Student: The target is a HesB/YadR/YfhF family protein from Bacillaceae: MMFSITSPVVKLYKDELGLKQGDGLQLFCRYAGSESGLCIGVEKGKPTEEDYVQEIDGIHFYVKPHEVWFVEKMSMDYDDIDEQFTINLPSIA

The starting nanobody, numbered sequentially along its chain, is: EVQLVESGGGTVQPGGSLRLSCEVSGTTFEIKTMGWDRQAPGKQRELVATITSDGKTNYADSVKGRFAISRDKDKNTVYLEMNNLKPEDTAVYYCDVFIELYRNGLFIRSWGQGTQVTVSS

Predicted complex (target, then binder):
């Protein structure tokens, strides 16, 4: 698999965006200024045949071909006890 | 669930004015950026204006000096004041938000359903 997103993270996206089973969620790269650098954003959408797709908990996370380098080996996790997100993004570590 | 509701669209004569509003609800997280895009029939969606949480604005060249974006910091509402409207401003106007979850670099972007603006020709 290209990237990993744990179920608690998927639940947060579902809650914030009102996602249903089978919905698509695009991962994209965005420059958020000199302090934050390159960041991951998500947006509802539908993948095309050319996109890389991973289904996680009924959601089709997808990445446009030219952005695969950005998310390769990325991981997202959420510890709901401490309310702590962990994002590992080796492409820009 | 984040919801965006646009209002204020309608039909106006050239040279007229309209004020669009967009109210954002269903989130407790800080909204980093709010903005407006538009899409005319048969054309690609284009950026119109954005405003950051600290009030910095950006405009498309085609609307500079005629449009003004603002936000109500207390109500998660963004406005677009459109003055000196031209037939080429006719489009569906969509608001959008960029929200940082948990202040840790996890962002979502969401769009409203749009409001029609028609400038008679």
């Amino acid at each position: 698999m290209m990237f990993s997103i744990t179920s608690p993270v998927v639940k947060l996206y579902k809650d914030e965006l009102g996602l249903k089973q089978g919905d698509g969620l695009q991962l994209f790269c965005r420059y958020a200024g000199s302090e934050s650098g390159l960041c991951i954003g998500v947006e509802k959408g539908k993948p095309t045949e050319e996109d890389y797709v991973q289904e996680i908990d009924g959601i089709h996370f997808y990445v446009k071909p030219h952005e695969v380098w950005f998310v390769e080996k990325m991981s997202m996790d959420y510890d709901d006890i401490d309310e702590q997100f962990t994002i590992n993004l080796p492409s820009i570590a | 669930e984040v919801q965006l509701v646009e209002s204020g669209g309608g039909t106006v004569q050239p040279g007229g004015s309209l004020r669009l509003s967009c109210e954002v609800s269903g989130t407790t997280f800080e909204i980093k950026t709010m903005g407006w895009d538009r899409q005319a029939p048969g054309k690609q969606r284009e950026l119109v204006a954005t405003i950051t949480s600290d009030g910095k604005t950006n405009y498309a060249d085609s609307v500079k000096g005629r449009f003004a974006i603002s936000r109500d910091k207390d109500k998660n509402t963004v406005y677009l004041e459109m003055n000196n409207l031209k037939p080429e401003d006719t489009a569906v106007y969509y608001c959008d938000v960029f929200i940082e979850l948990y202040r840790n670099g996890l962002f979502i972007r969401s769009w409203g359903q749009g409001t029609q603006v028609t400038v008679s020709s």

Tutor: Every structure and change in binding here is computed, not measured.

Student: In the binder's CDR3, F98 lies against target F28 and R30, and I108 against target Y13, E16, L17 and V42. Does F98->L/I108->F leave predicted binding intact?

Tutor: No, it impairs it severely, and no reliable bound structure emerges. A ring may crowd the space around I108, though either change could be responsible.

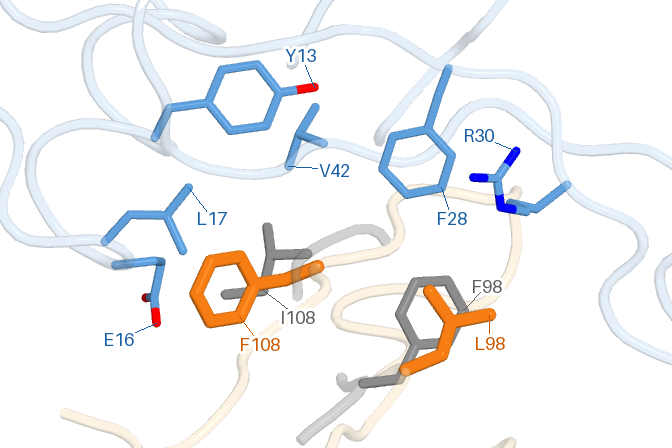
F98->L/I108->F near target Y13, E16, L17, F28, R30 and V42, with old side chains gray, new ones orange and target residues blue. Here and below, any dashes link polar atoms that lie close in one sampled model; the text follows the consensus of the predictions, so the two can differ.

Student: Binder F107 touches target C39, and its backbone hydrogen-bonds to I40 and V42. Tell me what F107->P does to predicted affinity.

Tutor: It lowers it, leaving the placement uncertain. Proline lacks a backbone NH, so it probably disrupts the pairing with that target strand.

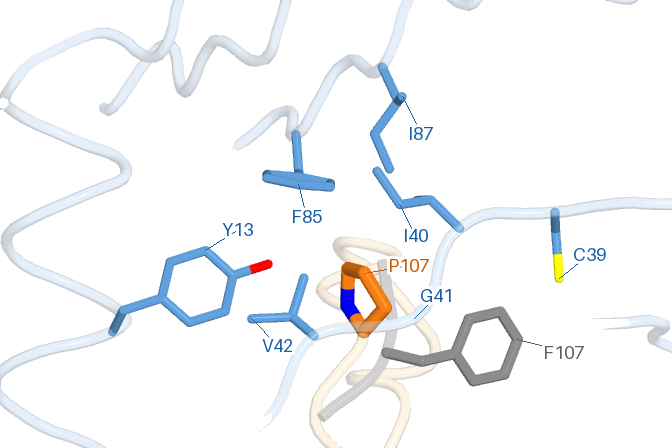
F107->P beside target C39, I40, G41 and V42.

Student: In CDR1, binder F29 rests on target E16. If you tried F29->N/F98->I, also replacing the ring against target F28 and R30, what would you anticipate?

Tutor: A predicted decline, with no dependable docking. Both aromatic contacts are removed together, so I cannot apportion blame.

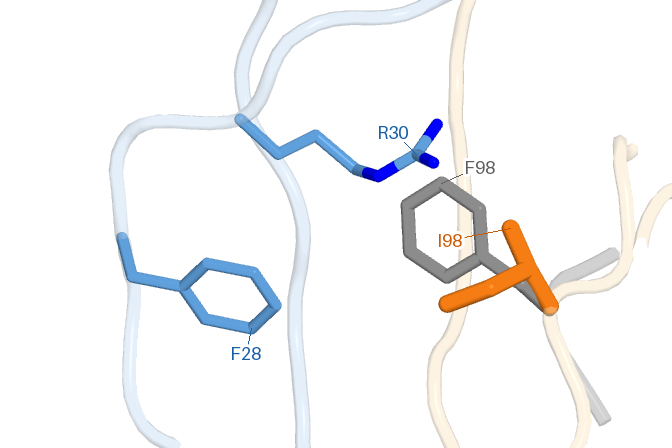
F98->I beside target F28 and R30.

Student: Binder L101 contacts target Y13 and E16, while binder R109 pairs backbones with V42. Does L101->N/R109->F leave modelled binding intact?

Tutor: No, it falls sharply, and the complex is uncertain. Losing leucine's nonpolar surface could hurt, as could replacing a charged residue with a ring.

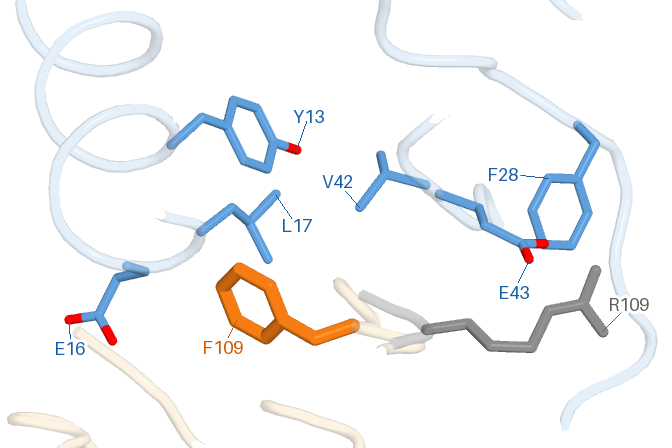
R109->F with target F28, V42 and E43 among its surroundings.

Student: Binder T27 in CDR1 hydrogen-bonds to target E16. What does T27->A do to predicted affinity?

Tutor: It leaves it about unchanged. Alanine only grazes E16, and the binder shifts, losing contacts from E1 to target D15, F29 to E16, and Y102 to Y78. The hydroxyl seems dispensable, but we keep the parent.

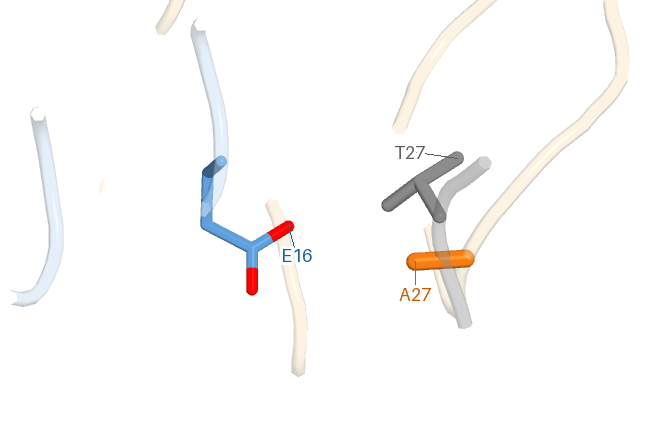
T27->A beside target E16.

Student: What would you anticipate from F29->W, at the binder ring lying on target E16?

Tutor: Essentially no change in predicted binding, so the parent stays. Tryptophan hardly reaches E16, which suggests that another aromatic is tolerated without adding anything.

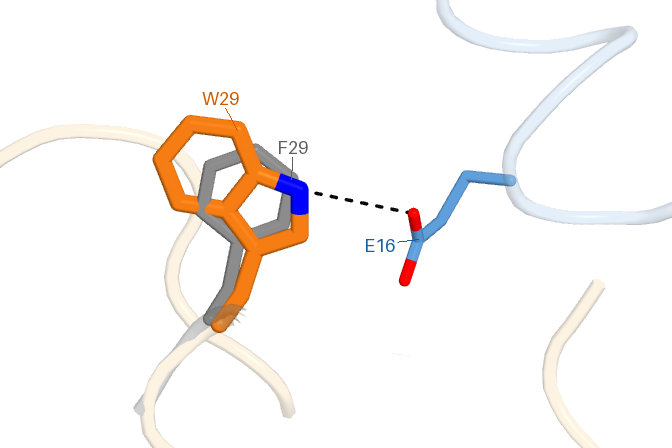
F29->W beside target E16.

Student: Binder I108 sits among target Y13, E16, L17 and V42. Does I108->W leave predicted binding intact?

Tutor: No, it impairs it badly, and no trustworthy complex forms. This largely nonpolar space probably cannot hold a bulky ring, which would also fit the mutant containing I108->F.

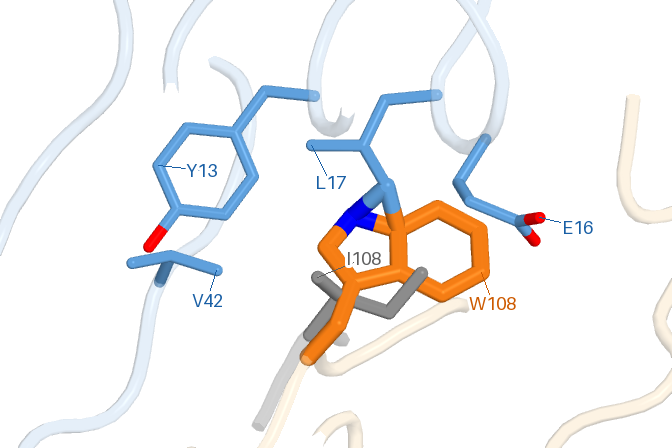
I108->W amid target Y13, E16, L17 and V42.

Student: Binder L106 touches target Y13, M76, F85 and I87, and binder F98 touches F28 and R30. What does F98->I/L106->F do to computed affinity?

Tutor: It leaves it about level, and the parent stands. I98 makes no lasting contact, while F106 keeps leucine's partners and adds I40. Binder L101 gains F85, but Y102 loses L12 and Y78. Gains and losses may cancel.

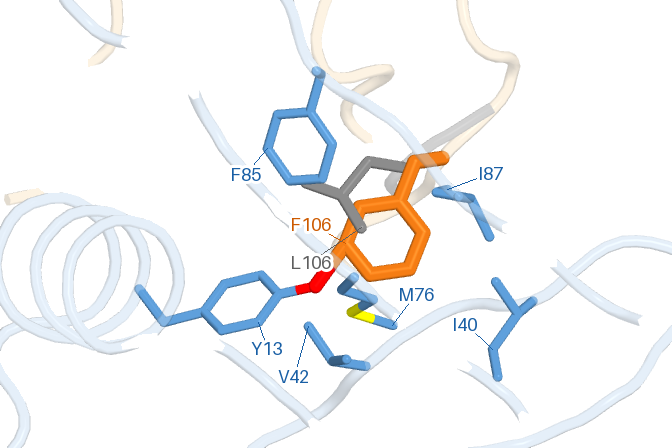
L106->F among target Y13, I40, M76, F85 and I87.

Student: If you tried F29->H/L106->R, changing the binder's contacts with target E16 and with that same patch around F85, what would you anticipate?

Tutor: A steep predicted decline, with no settled binding position. Burying arginine's charge among nonpolar side chains is a plausible cause, though histidine may contribute.

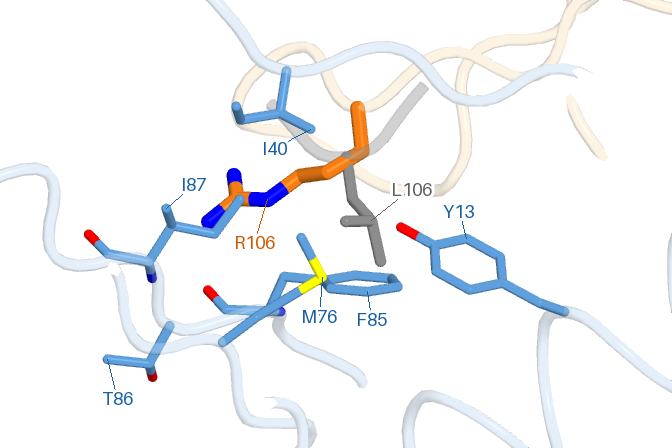
L106->R among target Y13, I40, M76, F85 and I87.

Student: Back to binder F107, with its ring on target C39 and its backbone bonded to I40 and V42. Does F107->A leave predicted binding intact?

Tutor: Yes, and it improves it, making this mutant the parent. Alanine keeps the backbone bonds and touches target R30, which also hydrogen-bonds to binder G105's backbone. L101 gains F85, although Y102 loses L12 and Y78, and N104 loses F85. A small side chain probably lets the loop settle against the strand.

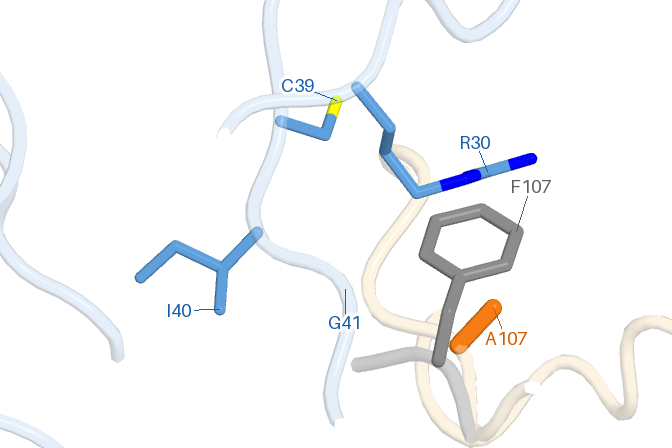
F107->A near target R30, C39, I40 and G41.

Student: Binder L106 now contacts target I40, M76, F85 and I87. Binder R109 touches F28 and E43 and pairs backbones with V42. Tell me what L106->V/R109->H does to predicted affinity.

Tutor: It raises it, and both changes carry forward. Valine keeps leucine's partners, while histidine retains F28 and V42 and hydrogen-bonds to E43. Binder N104 gains a hydrogen bond to S36, as those from G105 to R30 and W111 to E43 disappear. Both residues may fit more compactly, but neither can be credited separately.

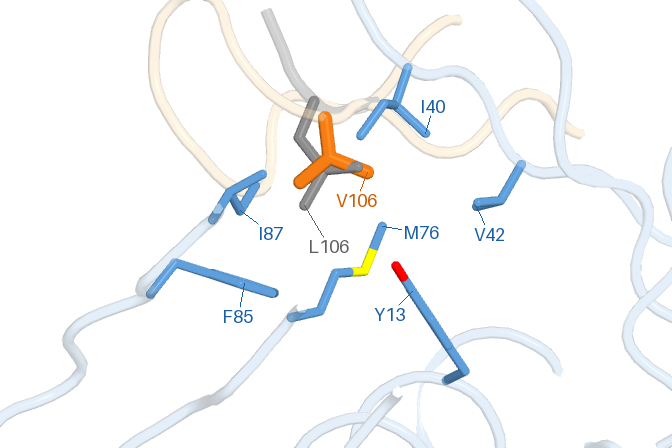
L106->V among target I40, M76, F85 and I87.

Student: Binder N104 now touches target S36 and hydrogen-bonds to it. What would you anticipate from N104->T?

Tutor: A predicted improvement, giving a new parent. Threonine leaves S36 for F85, binder Y102 reaches E83, and G105 regains R30, though V106 loses I40 and M76. Threonine's methyl group may suit the aromatic surface better than an amide does.

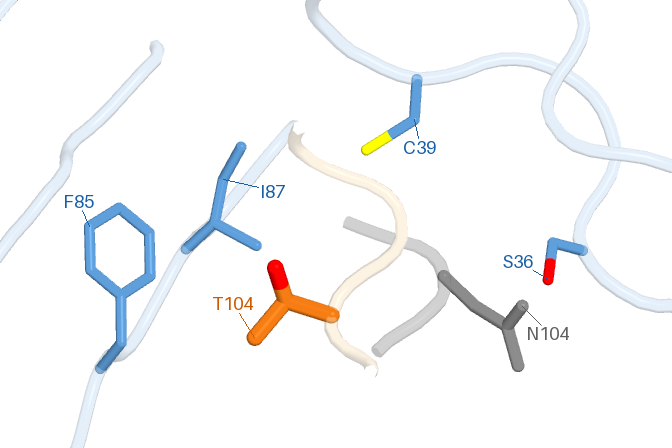
N104->T near target S36, C39, F85 and I87.

Student: In this parent, binder F29 lies against target L12 and E16. Does F29->N leave modelled binding intact?

Tutor: No, it impairs it greatly. Asparagine hydrogen-bonds to E16 but abandons L12, while binder Y102 loses E83 and I108 loses V42. A polar bond apparently cannot replace a ring's broad surface here.

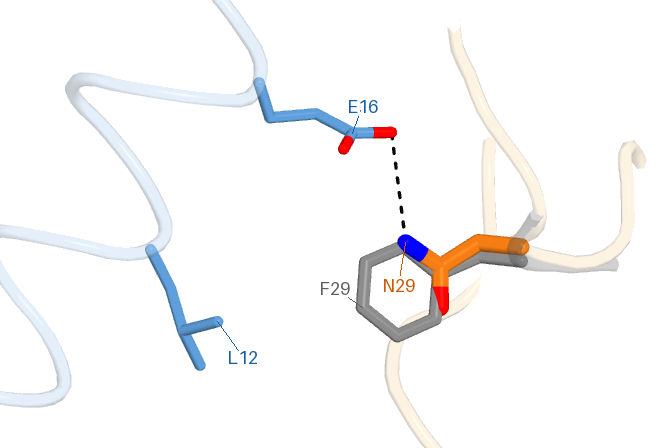
F29->N beside target L12 and E16.

Student: Binder L101 now nestles against target L12, Y13 and F85. What does L101->N do to predicted affinity?

Tutor: It lowers it. Asparagine just brushes F85, and binder Y102 lets go of Y78 and E83. New contacts, including a salt bridge from binder E100 to target R30, do not compensate. This hydrophobic cluster likely needs a nonpolar partner.

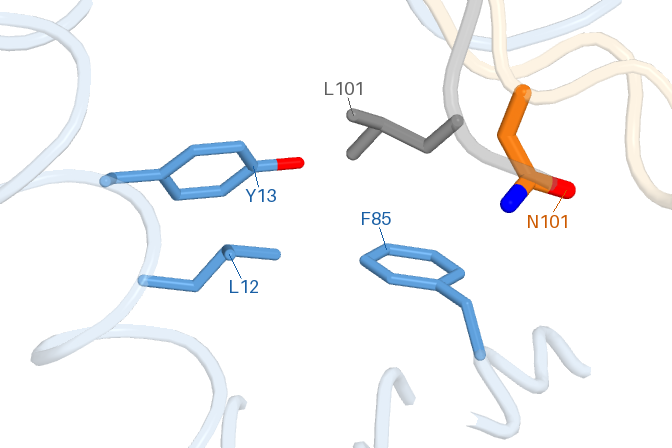
L101->N near target L12, Y13 and F85.

Student: Binder A107 touches target R30 and pairs backbones with I40 and V42. If you tried A107->W, what would you anticipate?

Tutor: A decline in predicted binding. Tryptophan keeps those contacts and adds A32 and C39, but binder G105 trades its bond to R30 for one to I40, and I108 loses V42. The bulk probably displaces the neighboring residues.

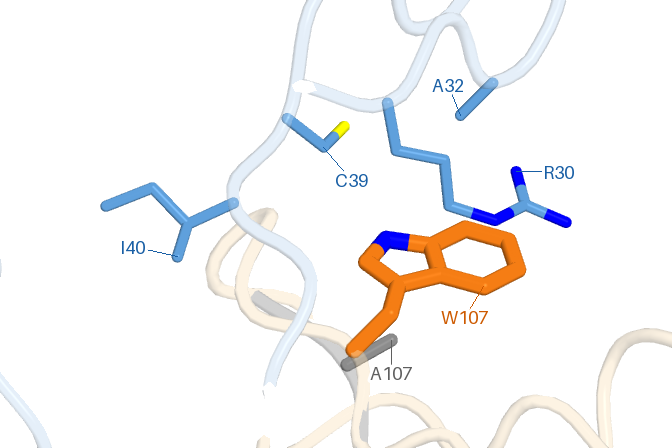
A107->W near target R30, A32, C39 and I40.

Student: Binder L101 contacts target L12, Y13 and F85, and I108 contacts Y13, E16, L17 and V42. Does L101->Y/I108->A leave predicted binding intact?

Tutor: No, it drops heavily. Tyrosine exchanges Y13 for E16, and alanine manages only a faint touch on L17. An unfilled space at 108 seems likely to hurt, but tyrosine's share is unknown.

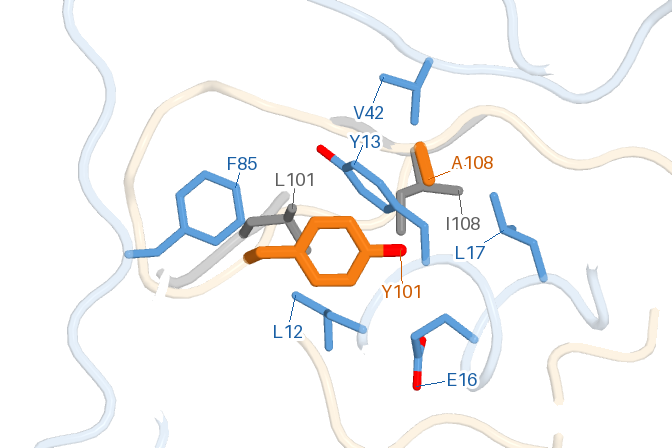
L101->Y/I108->A among target L12, Y13, E16, L17, V42 and F85.

Student: Binder Y102 hydrogen-bonds to target Y78 and lies against Y78, E83 and F85. Tell me what Y102->R does to computed affinity.

Tutor: It lowers it. Arginine scarcely meets those residues, despite E83's opposite charge. The flat phenol probably suits this aromatic patch better than a flexible, charged chain.

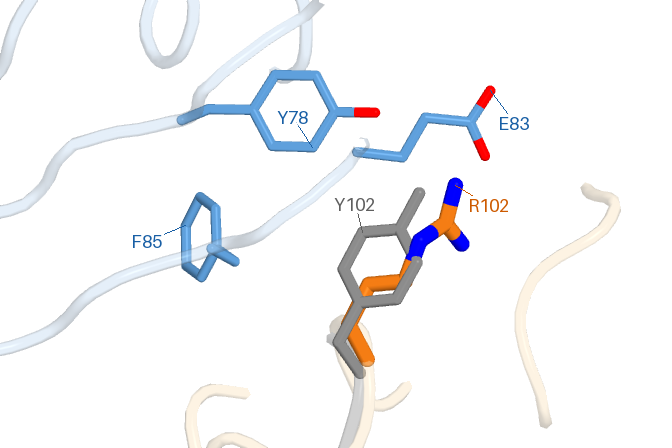
Y102->R near target Y78, E83 and F85.

Student: What would you anticipate from A107->L, where the binder meets target R30 and the backbone of I40 and V42?

Tutor: A predicted decline. Leucine preserves those contacts, yet binder G105 loses R30, I108 loses V42, and Y102 loses E83. As with tryptophan, extra size seems to unsettle the loop.

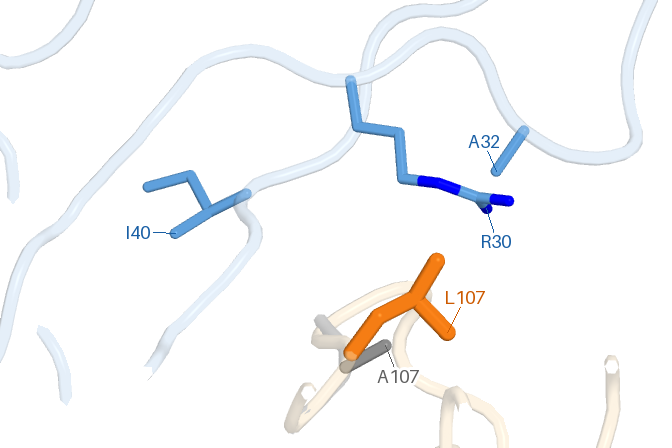
A107->L near target R30, A32 and I40.

Student: Binder T104 rests on target F85, and binder S110 only skims L17. Does T104->L/S110->N leave predicted binding intact?

Tutor: No, it impairs it severely. Either larger side chain might cause crowding, but without a credible complex, the contacts offer no explanation.

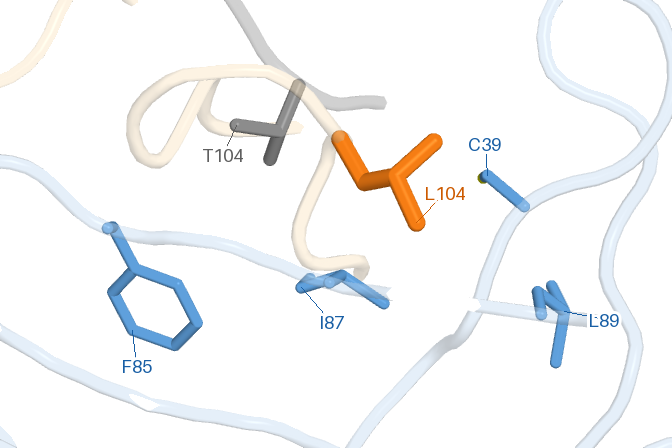
T104->L near target C39, F85, I87 and L89.

Student: Which design comes out best overall?

Tutor: The one carrying N104->T/L106->V/F107->A/R109->H. It has a confidently modelled interface and is predicted to bind far better than the start.

Its sequence is: EVQLVESGGGTVQPGGSLRLSCEVSGTTFEIKTMGWDRQAPGKQRELVATITSDGKTNYADSVKGRFAISRDKDKNTVYLEMNNLKPEDTAVYYCDVFIELYRTGVAIHSWGQGTQVTVSS

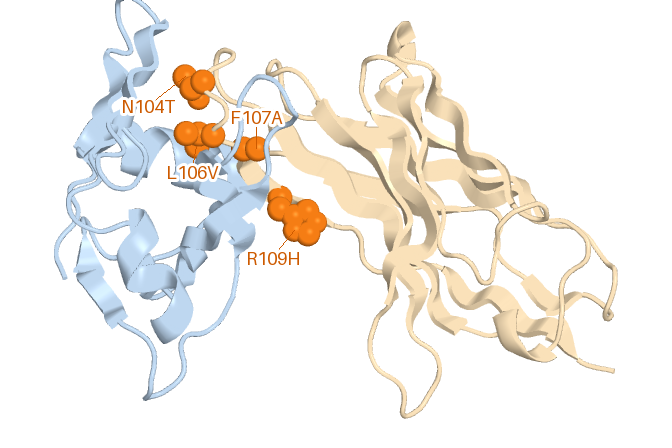
The final complex, with the target pale blue, the binder pale orange and side chains differing from the start as orange spheres.

Student: So what does this target want from a binder?

Tutor: The predictions favor a CDR3 whose backbone at 107 and 109 pairs with target I40 and V42. Alanine suits 107, where proline and larger side chains fare worse. At 108 they favor isoleucine, filling the space among target Y13, E16, L17 and V42, and they disfavor bulky rings.

Around target F85, they favor leucine at binder 101, tyrosine at 102, threonine at 104 and a nonpolar residue at 106. Valine there and histidine at 109, bonding to target E43, are supported only as a pair. An aromatic at binder 29 is preferred against target L12 and E16, while T27's hydrogen bond looks optional. Avoid swapping the side chains at 29, 101 or 102 for small polar or charged ones: even when new bonds appear, predicted binding falls.